Biochemist: How does a binder cover a patch of leucine, isoleucine and methionine while accommodating the histidines, hydroxyls and charges around it? That is the problem at this site on PTS sugar transporter subunit IIA from Pediococcus acidilactici.

The target sequence is: MISNDIIVLNHNEDFFTKEDLFRWLANYLVKKKAIAYKNTLIKDLLHREYMGSTLIYQNFALPHIKAKYILQNIFCIIRFKIPINWNTNKVKVVAFLLVSNSDTFIDEVMNVLSEQSNIDTITGPQTSSDQILSLFV

The starting minibinder, 80 residues long, is: SLRKEFEKANKELAELLTGDKETRKAALQILLYIGPRLFDAHLKKKNAKTEEEKEEAEKEFNEAAKEFIKKVKELAKKRQ

Predicted complex (target, then binder):
């Protein structure tokens, strides 16, 4: 069970670039004291995207970082009312998997994301944050 | 070349993520467990101060990339 480490956010705003989104996220997480260094996270996320696509489904991106400056395990699900550009795709969800060193947390997230019905729930326009959080109990 | 095989494996992994439940779970495992090794080695190379450190980081990256390619190929073969 990991529901305390799951964050669900709904955005109505358009982000111009991946860097803009990553900067917003890093500022958010530093304020929550979830990461030690915002600029390091931004740079690492950009480098991770450079290494290869993080799309796990047509409309769902899963950027992921494992590092010591991540102070708590976090799965931050950001849902976009208007899909945003991500490489050659339009994504409804960008979910950030940020871990300090927990294979158990990764396994639990992976189990949820492997079920298509859970993806349908997370990407559903009418799905509440509470419904999404209930997938991680 | 290793780089071309790695890029091909990345594209193939994306295809496997559209497969059945067991294929998707295995594909996610490859992405989420080997990906951080690749990224860590990449950062070590960028941050290296000596040629010895650069060579060691490159070796680590290549070892992880070979494992990534192997796992993706094995998964693709099983699912066809």
């Amino acid at each position: 069970m990991i529901s305390n480490d799951i964050i669900v956010l709904n955005h109505n705003e358009d982000f111009f670039t991946k860097e803009d989104l990553f900067r917003w996220l890093a500022n958010y997480l530093v304020k929550k004291k979830a990461i030690a260094y915002k600029n390091t996270l931004i740079k690492d996320l950009l480098h991770r995207e450079y290494m290869g696509s993080t799309l796990i489904y047509q409309n769902f991106a899963l950027p992921h970082i494992k590092a010591k400056y991540i102070l708590q395990n976090i799965f931050c699900i950001i849902r976009f009312k208007i899909p945003i550009n991500w490489n050659t795709n339009k994504v409804k969800v960008v979910a950030f998997l940020l871990v300090s060193n927990s294979d158990t947390f990764i396994d639990e997230v992976m189990n949820v994301l492997s079920e298509q019905s859970n993806i349908d729930t997370i990407t559903g326009p009418q799905t509440s944050s509470d419904q999404i959080l209930s997938l991680f109990v | 070349s290793l780089r071309k095989e790695f890029e091909k494996a990345n594209k193939e992994l994306a295809e496997l993520l559209t497969g059945d439940k067991e294929t998707r779970k295995a594909a996610l495992q490859i992405l989420l467990y080997i990906g951080p090794r690749l990224f860590d080695a990449h950062l070590k190379k960028k941050n290296a101060k000596t040629e010895e450190e650069k060579e060691e980081a490159e070796k680590e990256f290549n070892e992880a990339a070979k494992e990534f390619i192997k796992k993706v190929k094995e998964l693709a073969k099983k699912r066809q």

Structural biologist: The binder meets that surface mainly through its second helix. Every structure and effect we discuss comes from a computed prediction of the interface, not a measurement. Each round is compared with the template, the best design so far.

Biochemist: What does the substitution N10Q do?

Structural biologist: Asn10, in the binder's first helix, only grazes target Met51. Predicted affinity increases, and Gln10 enters the template. It brushes target Met51 and Gly52, so its extra reach may help, though such light contacts explain little.

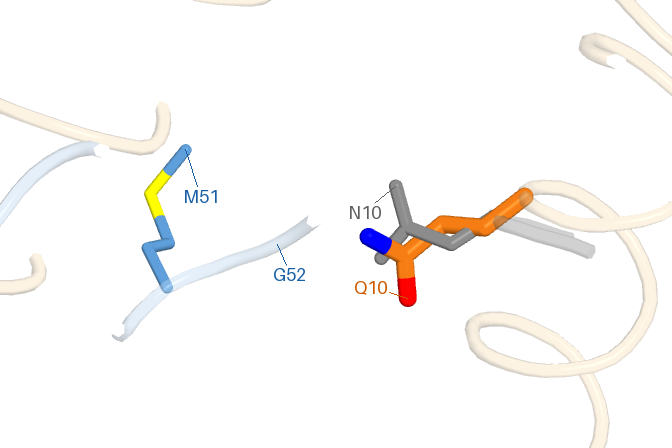
N10Q beside target Met51 and Gly52, with the old side chain gray, the new one orange and target residues blue. These views use one predicted model apiece and draw its polar contacts as dashes; the text follows the consensus of the predictions, so the two can differ.

Biochemist: And Y33M, in the second helix?

Structural biologist: Binder Tyr33 rests against target Asp103 and Ile106, hydrogen bonding to the target's Asp103 backbone and Asp107. With methionine, predicted affinity decreases, so tyrosine stays. Met33 just skims Asp103, and losing both ring and hydroxyl probably accounts for the cost.

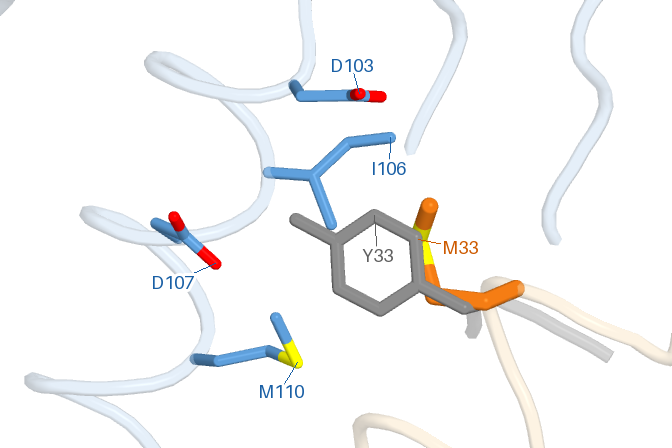
Y33M with target Asp103, Ile106, Asp107 and Met110.

Biochemist: What about L32M?

Structural biologist: Binder Leu32 sits among target Leu62, His64, Leu97 and Ile106. Predicted affinity decreases sharply, and the template is unchanged. The variant cannot be placed reliably on the target, leaving no new contacts to interpret. Perhaps this pocket depends on leucine's shape.

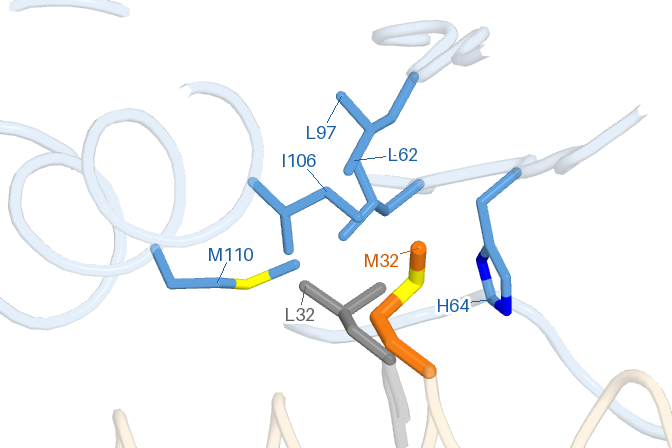
L32M with target Leu62, His64, Leu97, Ile106 and Met110.

Biochemist: K21E reverses a charge. What follows?

Structural biologist: Binder Lys21 lies against target Glu115 and forms a salt bridge with it. The reversal decreases predicted affinity and is dropped. Glu21 still touches Glu115, but the bridge is gone, and the two carboxylates probably repel each other.

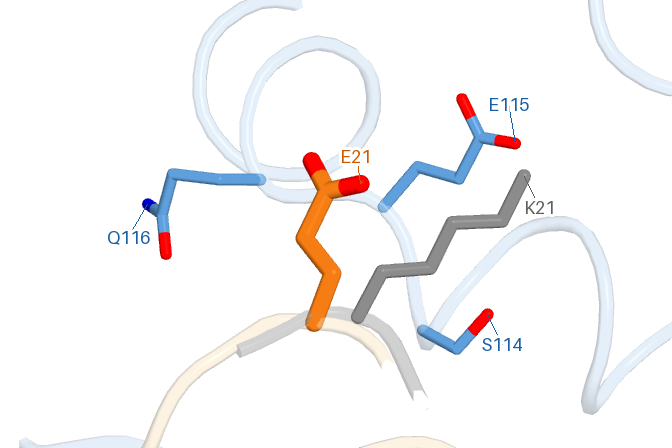
K21E near target Ser114, Glu115 and Gln116.

Biochemist: How does Q10L fare?

Structural biologist: Binder Gln10 lightly touches target Met51 and Gly52. There is a large decrease in predicted affinity, so glutamine remains. Leucine grazes the same pair. A polar amide may suit this spot better than hydrocarbon, but the contacts do not explain the size of the effect.

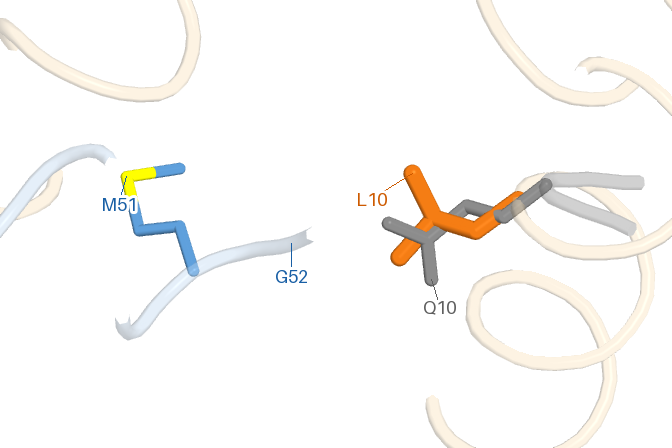
Q10L beside target Met51 and Gly52.

Biochemist: What happens with L31M?

Structural biologist: Binder Leu31 leans on target His64. Predicted affinity increases, and Met31 is carried forward. It keeps His64 and adds target Thr54 and Ile56, probably because its unbranched chain reaches farther. Elsewhere, binder Gln10 gains a hydrogen bond to the target's Met51 backbone, while binder Leu38 and Leu43 lose their packing against target Met51 and His47, respectively.

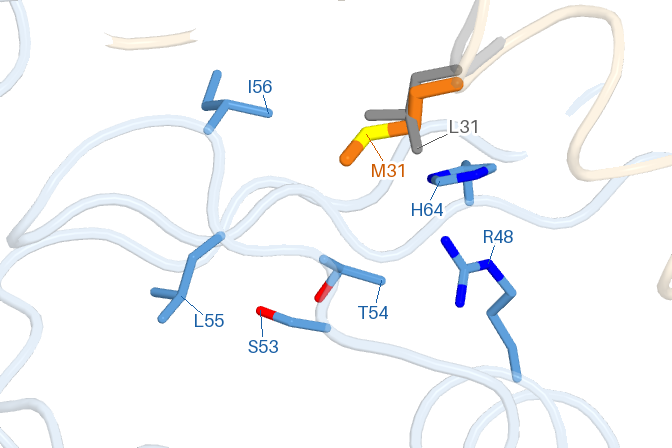
L31M among target residues including Thr54, Ile56 and His64.

Biochemist: And Y33M on this new template?

Structural biologist: Binder Tyr33 still contacts target Asp103, Ile106 and Asp107 as before. Again predicted affinity decreases, and tyrosine is retained. Met33 keeps only Ile106, which suggests that hydrophobic contact alone cannot replace tyrosine's hydrogen bonding. Binder Arg24 also loses a hydrogen bond to target Gln116.

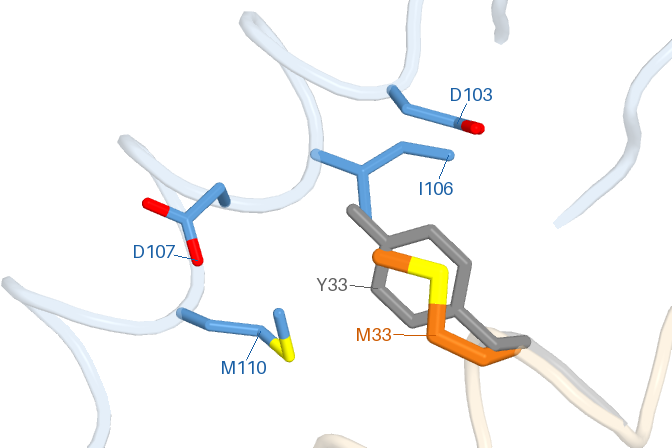
Y33M near target Asp103, Ile106, Asp107 and Met110.

Biochemist: What does L28M change?

Structural biologist: Binder Leu28 nestles against target Ile56, Met110, Leu113 and Ser114. This round decreases predicted affinity, so Leu28 stays. Methionine touches the same residues, although the bond from binder Arg24 to target Gln116 disappears. The more flexible chain may fill the space less snugly or cost more to immobilize.

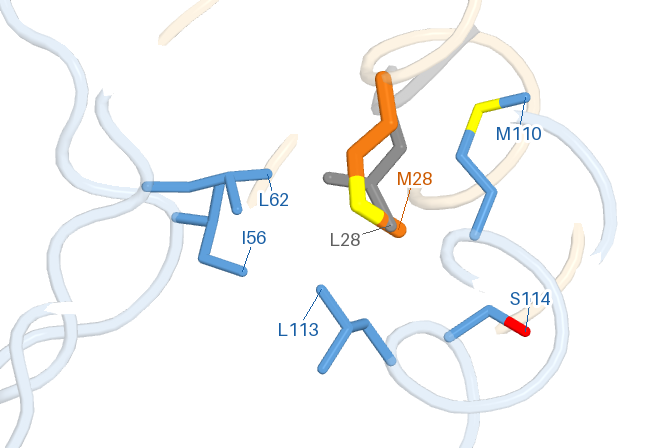
L28M with target Ile56, Leu62, Met110, Leu113 and Ser114.

Biochemist: What comes of Q10W?

Structural biologist: Binder Gln10 now hydrogen bonds to the backbone of target Met51. Predicted affinity decreases with tryptophan, which is set aside. Trp10 lies against target Gly52, and binder Phe61 gains contact with Met51, but that packing apparently fails to repay the lost hydrogen bond.

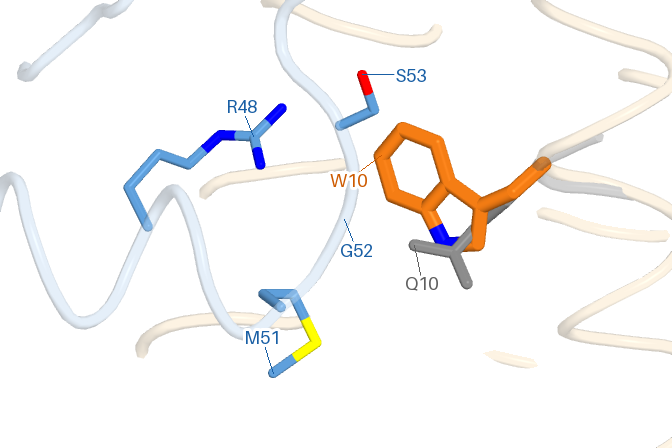
Q10W beside target Arg48, Met51, Gly52 and Ser53.

Biochemist: How does L32M behave with binder Met31 present?

Structural biologist: Binder Leu32 still occupies the pocket of target Leu62, His64, Leu97 and Ile106. Predicted affinity again decreases steeply, and leucine remains. Met32 picks up target Met110 but gives up Leu62, while binder Lys25 loses contact with target Ser114. Leucine's forked tip may fill this pocket in a way a linear chain cannot.

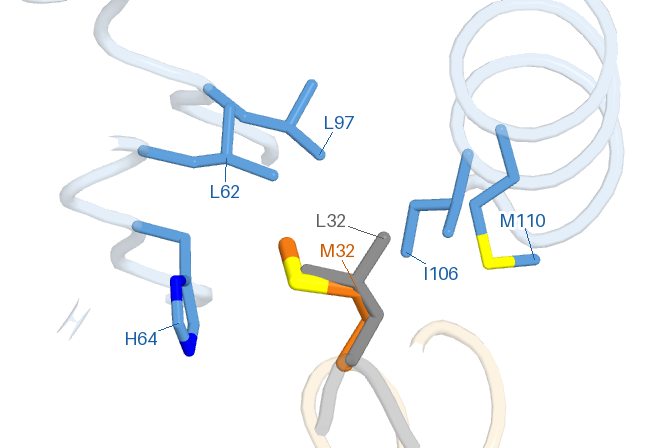
L32M among target Leu62, His64, Leu97, Ile106 and Met110.

Biochemist: And Q29K?

Structural biologist: Binder Gln29 rests on target Met110. Predicted affinity is essentially unchanged, so the template keeps glutamine. Lysine makes the same contact, suggesting that the methylene groups they share matter more here than the tip.

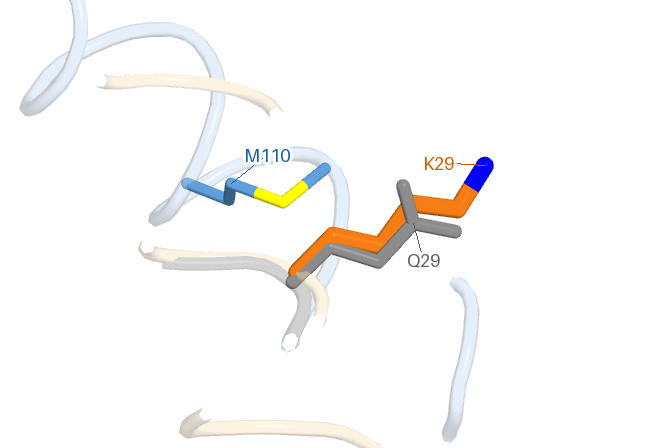
Q29K beside target Met110.

Biochemist: L38A shortens a side chain. What is the result?

Structural biologist: Binder Leu38 by now only brushes target Met51. The substitution increases predicted affinity and joins the template. Ala38 also grazes Met51, but its neighbours change partners. Binder Phe39 gains a hydrogen bond from its backbone to target His47 while losing packing against target Asp44, His47 and Ile65, and binder Leu43 regains His47. Less bulk may let the helix settle differently, though this mixed exchange offers no clear cause.

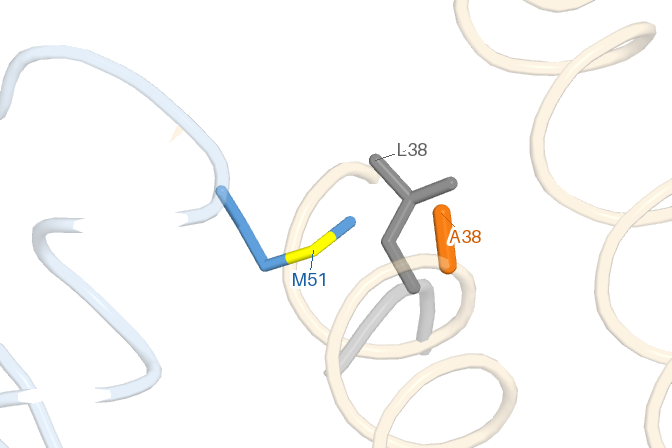
L38A beside target Met51.

Biochemist: What does M31Q do?

Structural biologist: Binder Met31 spans target Thr54, Ile56 and His64. A large decrease in predicted affinity follows, so methionine stays. Gln31 touches His64 and hydrogen bonds to it through the binder backbone, but Thr54 and Ile56 are lost, as is binder Phe39's bond to target His47. Despite similar length, an amide is probably a poor replacement for a thioether against that nonpolar surface.

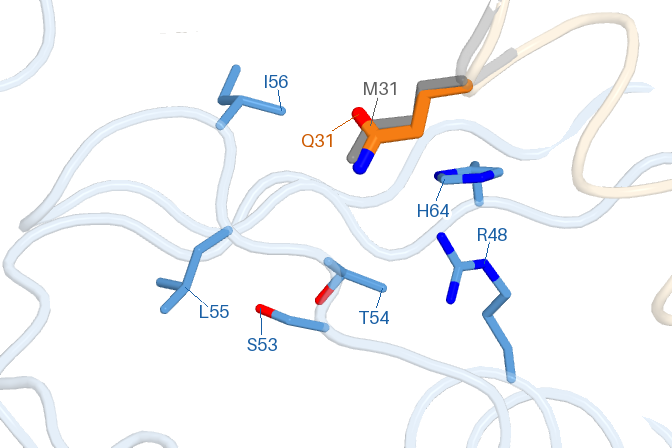
M31Q among target residues including Thr54, Ile56 and His64.

Biochemist: How about L28I, an exchange of isomers?

Structural biologist: Binder Leu28 contacts target Ile56, Met110, Leu113 and Ser114. Predicted affinity decreases greatly, leaving the template as it is. Ile28 retains only Met110, and binder Arg24 stops packing against target Gln116. Isoleucine branches nearer the backbone, which likely puts its bulk out of reach of the other partners.

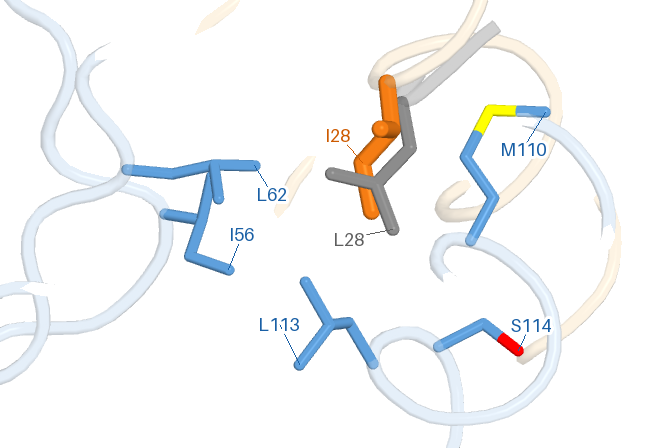
L28I with target Ile56, Leu62, Met110, Leu113 and Ser114.

Biochemist: And the same exchange in L32I?

Structural biologist: In this template, binder Leu32 touches target Leu62, His64, Leu97, Ile106 and Met110. Isoleucine decreases predicted affinity and is not kept. Only His64 and Met110 remain in contact, again pointing to shape. Binder Gln10 and Arg24 also lose their respective hydrogen bonds to target Met51 and Tyr57, and binder Lys21 loses packing against target Glu115.

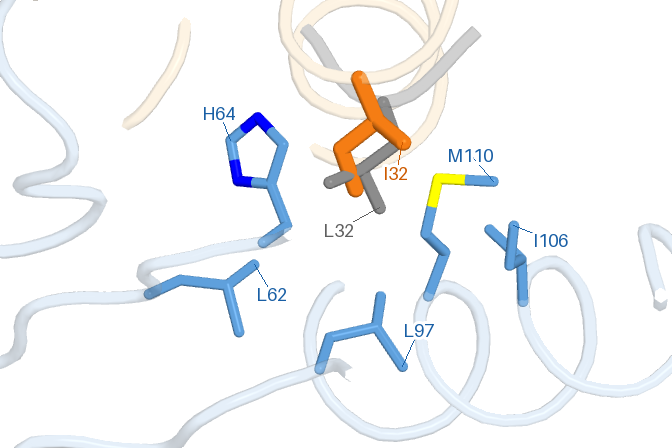
L32I with target Leu62, His64, Leu97, Ile106 and Met110.

Biochemist: What happens with K25Y?

Structural biologist: Binder Lys25 hydrogen bonds to target Asn111 and lies against target Ser114. Predicted affinity increases, and the template takes Tyr25. The hydrogen bond goes, but tyrosine covers target Met110, Asn111 and Ser114. Its broad, rigid ring plausibly offers enough packing to outweigh that loss.

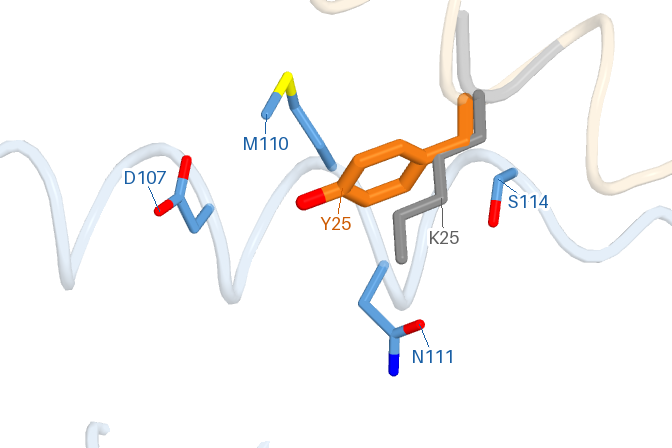
K25Y near target Asp107, Met110, Asn111 and Ser114.

Biochemist: Which design is best overall?

Structural biologist: The one carrying N10Q+K25Y+L31M+L38A, with a large increase in predicted affinity over the start.

Its sequence is: SLRKEFEKAQKELAELLTGDKETRYAALQIMLYIGPRAFDAHLKKKNAKTEEEKEEAEKEFNEAAKEFIKKVKELAKKRQ

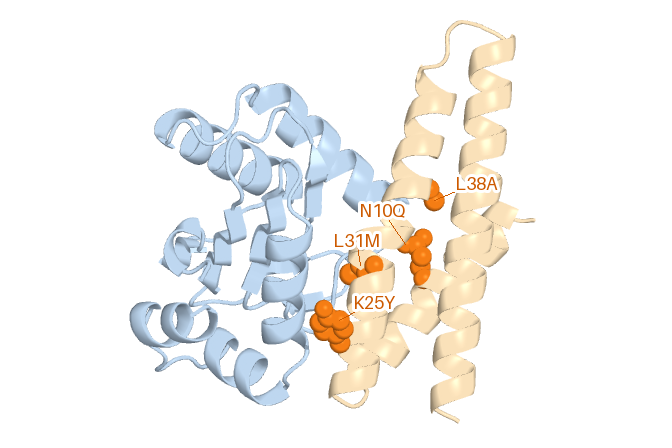
The final complex, with the target pale blue, the binder pale orange and side chains that differ from the start as orange spheres.

Biochemist: So what does this target want from a binder?

Structural biologist: The predictions favor a helix with a precisely shaped hydrophobic centre. That means leucine at binder position 28 against target Met110 and Leu113, leucine at 32 in the pocket around target Leu62 and Leu97, and methionine at 31 reaching target Thr54 and Ile56.

Around that centre, they favor binder Tyr25 for broad packing, Tyr33 for hydrogen bonds to target Asp103 and Asp107, Lys21 opposite target Glu115, and Gln10 beside the target's Met51 backbone. Small alanine is preferred to leucine at binder position 38, while 29 accepts glutamine or lysine. Binder Arg24 bonds to target Tyr57, Gln116 and nearby backbone, and binder Phe39 rests on target Arg48 and Met51, though no substitution tests either.

The predictions argue against methionine or isoleucine at binder positions 28 and 32, glutamine at 31, methionine at 33, a negative charge at 21, and bulky hydrophobic side chains at 10. Even among nonpolar residues, they favor matching length and branching to each position.